Researcher: The site pairs exposed hydrophobic side chains with lysines, arginines and open backbone groups, so a binder has to cover greasy surface without stranding charges. The target is a bacterial pyridoxamine 5'-phosphate oxidase N-terminal domain-containing protein.

Target sequence: MDLRVIEKFVNRQKVSFICSIDENGFPNVKAMLKPRKVNGLKEFYFSTNTSSLRVKQFRSNPNASIYFYRKGLIKYTGIMLVGRMEVLIDQETKDMIWERGDTMFYKKGVTDPDYCVLKFTAECGRYYCDLKTESFEV

Starting design, an 87-residue minibinder: SPENTPEAKKQKKKARKILKIVLALKKLLIKSGKKTGDVRDAMMLLNDIEESVEKVLNNKLKSEIEMIEVVMEAEVDLIIAFMMLQN

Modeller: All structures and binding outcomes here are predictions, not measurements. Each trial mutates the binder and is compared with the template, the best design so far.

Researcher: Would M72V/V76L/M84F/N87Q bind less well than the starting design?

Modeller: Yes, far less well, by prediction, and no reliable pose emerges. In the template, the binder's M84 nestles against the target's V15, A31, M32 and L33. A rigid phenyl ring may fit badly there, but the other mutations could also be responsible.

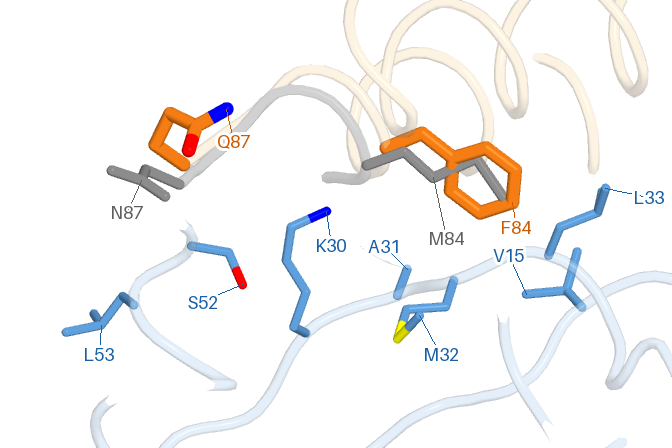
M84F and N87Q near the target's V15, K30 to L33, S52 and L53, with old side chains gray, new ones orange and target residues blue. Each close-up shows one of several predicted models, with close polar atoms joined by dashes; the text follows the consensus of the predictions, so the two can differ.

Researcher: What is the net effect of K35F/R40L/D41I?

Modeller: A large predicted loss, with no convincing placement. The binder's R40 normally forms a salt bridge with the target's D102 and hydrogen-bonds to its S47, while D41 bonds to the target's L33 backbone. Hydrocarbon side chains can do neither job, a plausible cause.

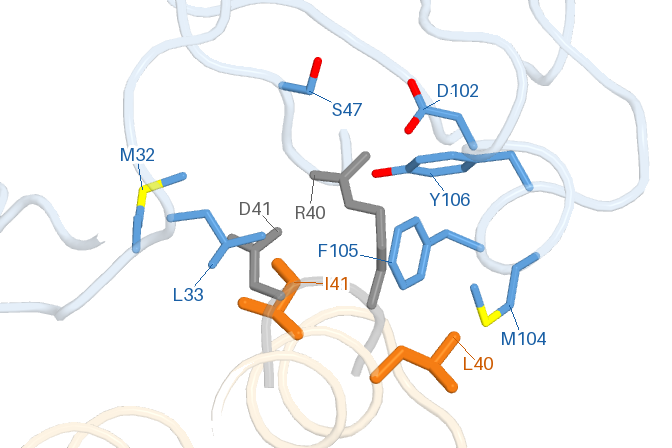
R40L and D41I near the target's L33, S47, D102 and F105.

Researcher: Does M84L sacrifice binding strength?

Modeller: No, predicted strength is preserved. Leucine loses the target's V15 but keeps its A31, M32 and L33, and the backbone still bonds to the target's K30. A similarly sized aliphatic residue seems sufficient. The template stays.

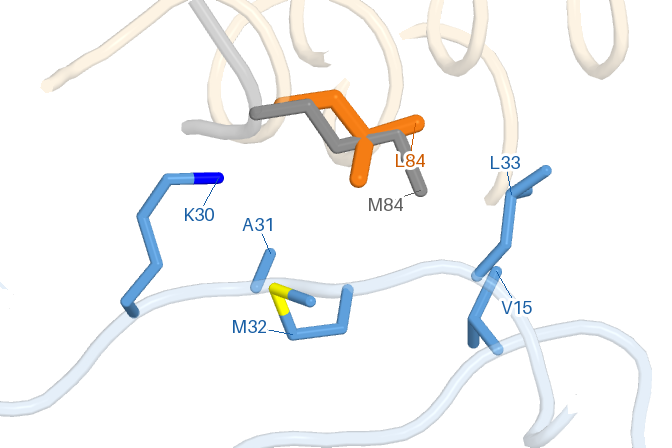
M84L beside the target's V15 and K30 to L33.

Researcher: Is T36N enhancing, neutral or detrimental?

Modeller: Enhancing, in the model. Threonine in this binder loop only grazes the target's N49, F105 and Y106, whereas asparagine settles against N49. That closer fit between polar groups may explain the gain. T36N joins the template.

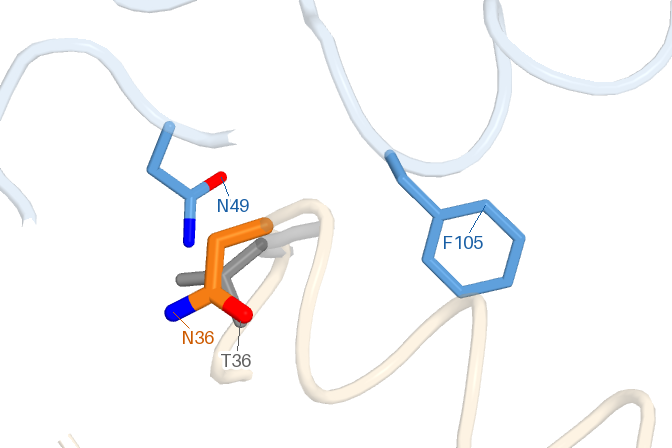
T36N with the target's N49 and F105.

Researcher: What does M72Q do to the interaction?

Modeller: Nothing notable; it is predicted to hold. Methionine on the binder's third helix rests on the target's G72 and L73, and glutamine largely lets go. That loop contact appears dispensable. We keep methionine.

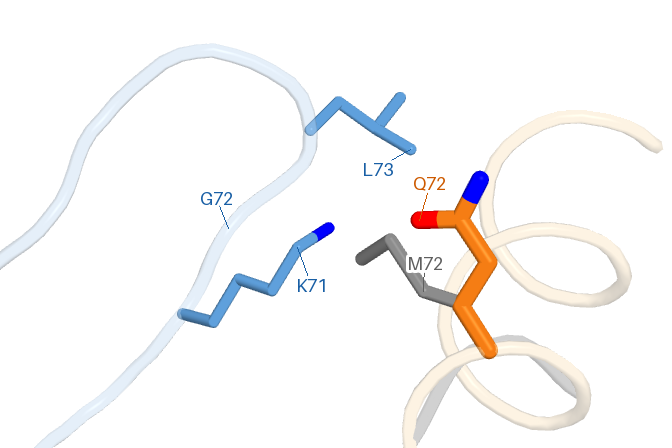
M72Q beside the target's K71, G72 and L73.

Researcher: Would N36Y/R40E/D41F bind less well than the template?

Modeller: Yes, the model expects much weaker binding and cannot settle on a pose. Glutamate at binder position 40 would face the target's D102 with like charge, and phenylalanine cannot supply D41's hydrogen bond. The helpful N36 goes too, so the blame cannot be divided.

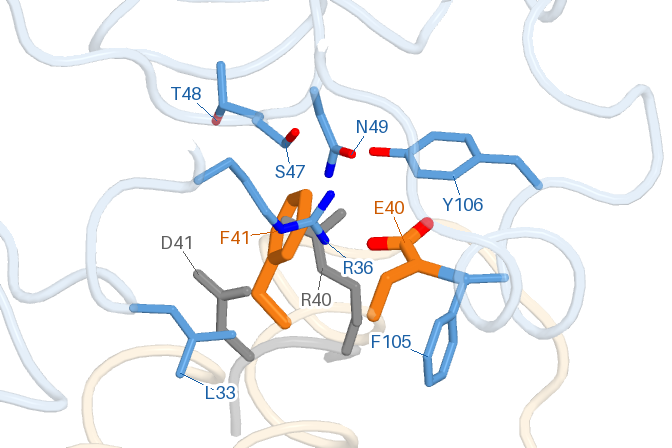
R40E and D41F near the target's L33, R36, S47 and F105.

Researcher: What is the net effect of M72I?

Modeller: No net effect is predicted. Isoleucine keeps the target's L73 and gives up its G72, again suggesting a tolerant position. The template is unchanged.

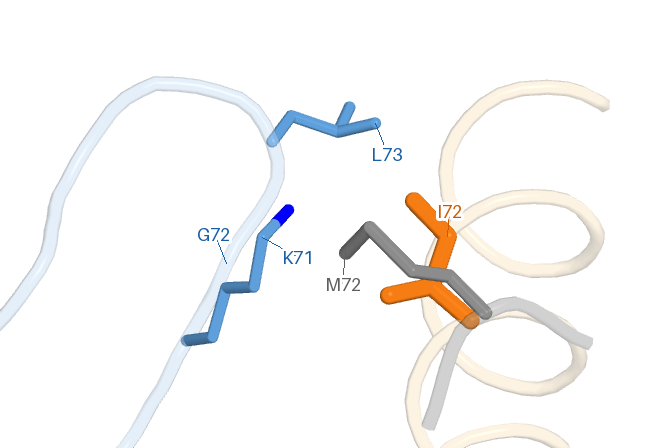
M72I beside the target's K71, G72 and L73.

Researcher: Does G37S/D48S/V76Q/N87D sacrifice strength?

Modeller: No, computed strength improves, and all four are carried forward. Glycine at the start of the binder's second helix offers only backbone bonds, to the target's N49 and Y106. Serine loses Y106 but adds hydrogen bonds to the target's T48 and N49 backbone. The binder's S48 now bonds to the target's K14, while Q76 and D87 loosen their predecessors' contacts with the target's Y69 and L53. The serines are plausible contributors, though neither is tested alone.

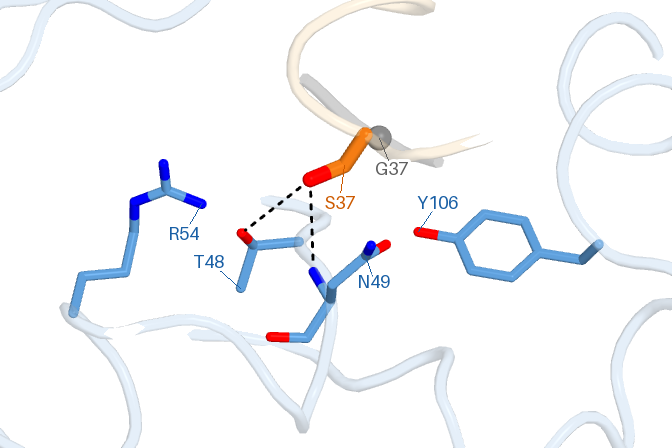
G37S among the target's T48, N49, R54 and Y106.

Researcher: How would you classify D38P/Q76E/M84V?

Modeller: Strongly detrimental, as modelled. Proline removes the binder's salt bridges from D38 to the target's K30 and R54, and the shorter valine no longer reaches the target's V15 or L33. The binder's D41 also loses its hydrogen bond, while position 76 stays marginal. The lost charge pairing is a likely factor, but is not isolated.

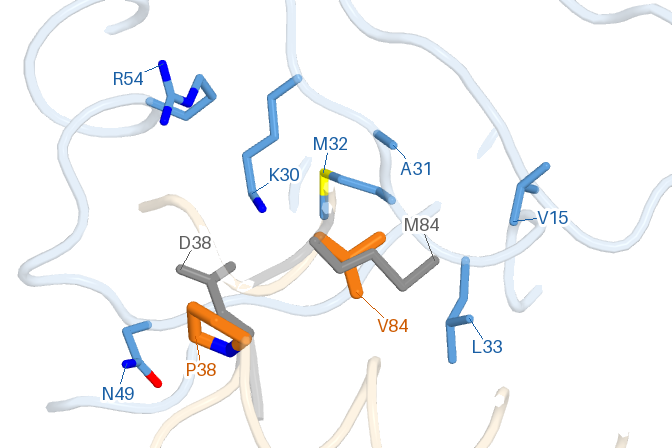
M84V and D38P near the target's V15, K30 to L33, N49 and R54.

Researcher: What does Q86R do to the interaction?

Modeller: It holds, according to the prediction. This residue in the binder's tail bonds to the target's K30 through its backbone, which arginine does equally well. The template keeps glutamine.

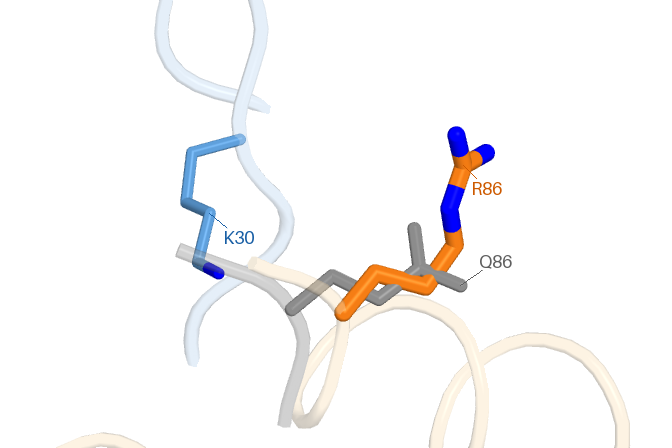
Q86R beside the target's K30.

Researcher: Would R40K/D41Y/E73G/Q86E bind less well?

Modeller: Yes, it is predicted to be far weaker, with no dependable pose. Lysine retains the charge at binder position 40 but lacks arginine's broad hydrogen-bonding head, tyrosine replaces the small carboxylate that meets the target's L33 backbone, and glycine may destabilize the third helix. Any could contribute.

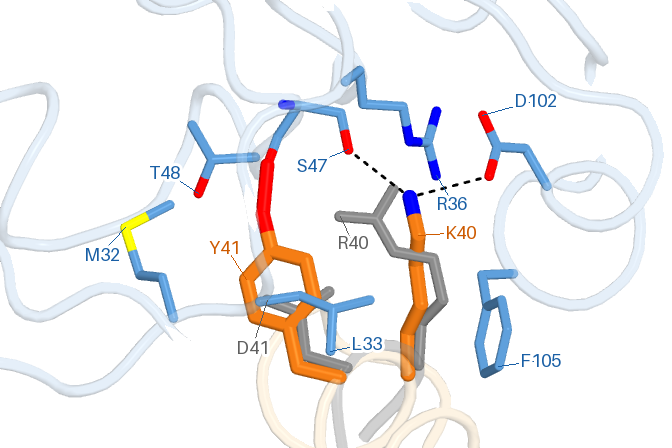
R40K and D41Y near the target's L33, R36, S47 and D102.

Researcher: What is the net effect of D38A/D41Y/L45F/I65V?

Modeller: A large computed loss, and the binder's position becomes uncertain. The salt bridges of its D38 and the hydrogen bond of its D41 are removed together, and a ring replaces the leucine lying against the target's V15. Losing neighbouring polar anchors may be too much.

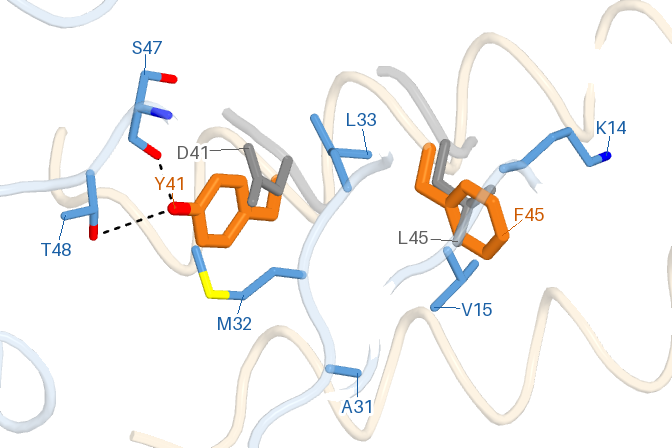
D41Y and L45F near the target's K14, V15, M32 and L33.

Researcher: Does T5S sacrifice strength?

Modeller: No, it is expected to be preserved. Neither residue makes lasting contact with the target from this loop near the binder's N-terminus. The template stands.

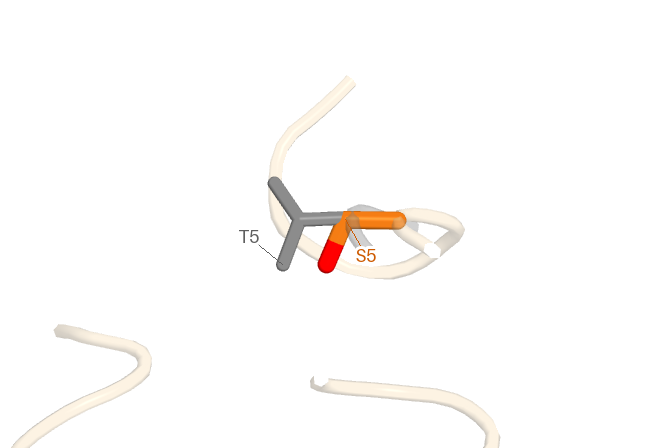
T5S, with no target residue close enough to be drawn.

Researcher: Is M72E/D77N/M84L/Q86L enhancing, neutral or detrimental?

Modeller: Neutral, in the prediction, so none is kept. The binder gives up D77's salt bridge to the target's K14, position 86's bond to the target's K30 and D41's bond to the target's L33. Its L84 covers less surface and its E72 only brushes the target's loop. The contacts don't explain why so many losses cost so little.

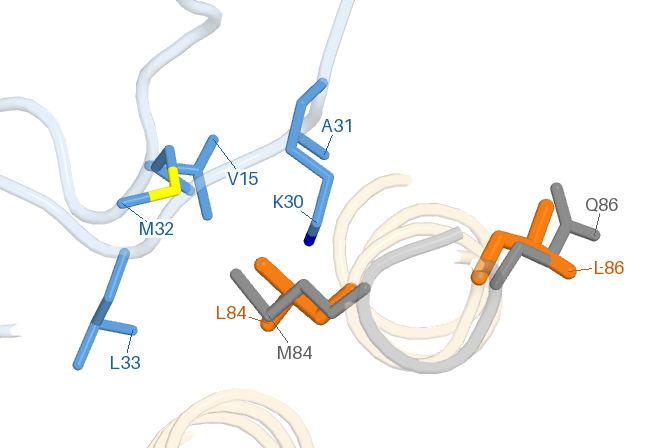
M84L and Q86L near the target's V15 and K30 to L33.

Researcher: What does I68M/D77L/Q86E do to the interaction?

Modeller: It is predicted to tighten it, and this becomes the template. Leucine at binder position 77 trades a salt bridge for nonpolar contact with the target's K14 and V15; lysine's long hydrocarbon stem can suit such a neighbour. K14 finds polar partners in the binder's S52 and E73, releasing S48. The binder's M68 still meets the target's L73, and E86 keeps the backbone bond to the target's K30. The leucine is an appealing explanation, but the gain belongs to the set.

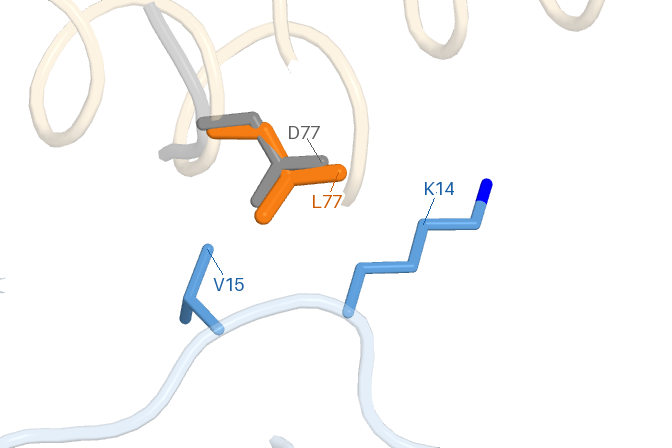
D77L beside the target's K14 and V15.

Researcher: Would R40W bind less well than the template?

Modeller: Yes, modelled binding is weaker, so arginine stays. Tryptophan still leans on the target's F105 but loses the salt bridge to its D102 and the hydrogen bonds to its S47. This single mutation suggests that arginine's polar contacts are worth having, despite the like charge of the target's R36 nearby.

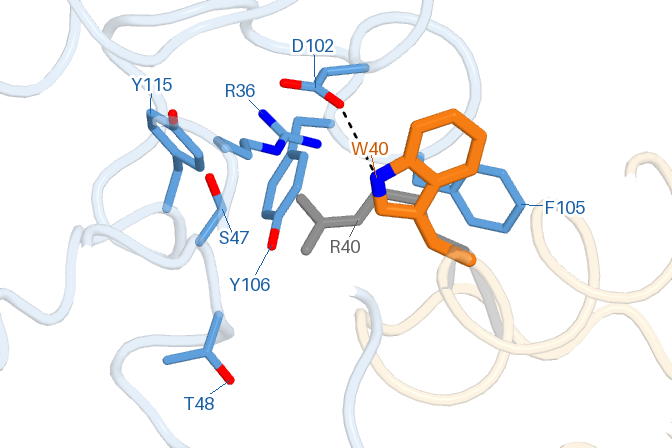
R40W among the target's R36, S47, D102 and F105.

Researcher: Which design is best overall?

Modeller: The one carrying T36N/G37S/D48S/I68M/V76Q/D77L/Q86E/N87D. It is predicted to bind far better than the start, with a confidently modelled interface.

Final sequence: SPENTPEAKKQKKKARKILKIVLALKKLLIKSGKKNSDVRDAMMLLNSIEESVEKVLNNKLKSEIEMMEVVMEAEQLLIIAFMMLED

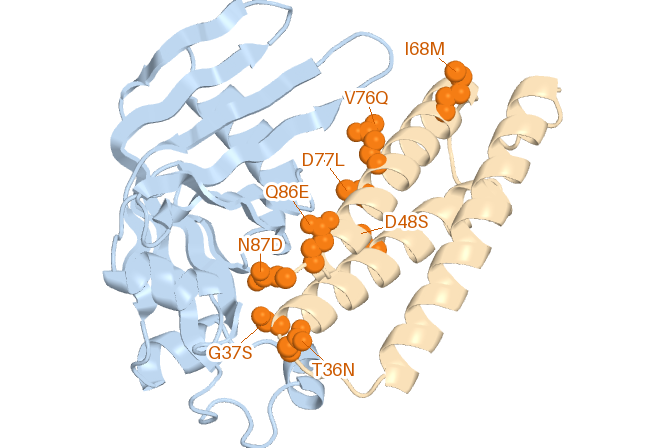
The whole final complex, with the target pale blue, the binder pale orange and side chains that differ from the start as orange spheres.

Researcher: What does this target want from a binder?

Modeller: The predictions favor a polar cluster around the start of the binder's second helix: asparagine at 36 and serine at 37 by the target's T48 and N49, aspartate at 38 for its K30 and R54, arginine at 40 for its S47 and D102, and aspartate at 41 for its L33 backbone. Only positions 36 and 40 among these are tested singly.

Alongside, they favor aliphatic side chains at binder positions 44, 45, 77, 80 and 84, covering the target's V15, F17 and A31 to L33, with methionine or leucine at 84 and polar partners left for the target's K14. Binder positions 72 and 86 accept varied chemistry.

Avoid trading the polar cluster's charges for hydrophobic bulk. Every variant that changes the binder's D38, R40 or D41 has weaker predicted binding, although most carry other mutations too.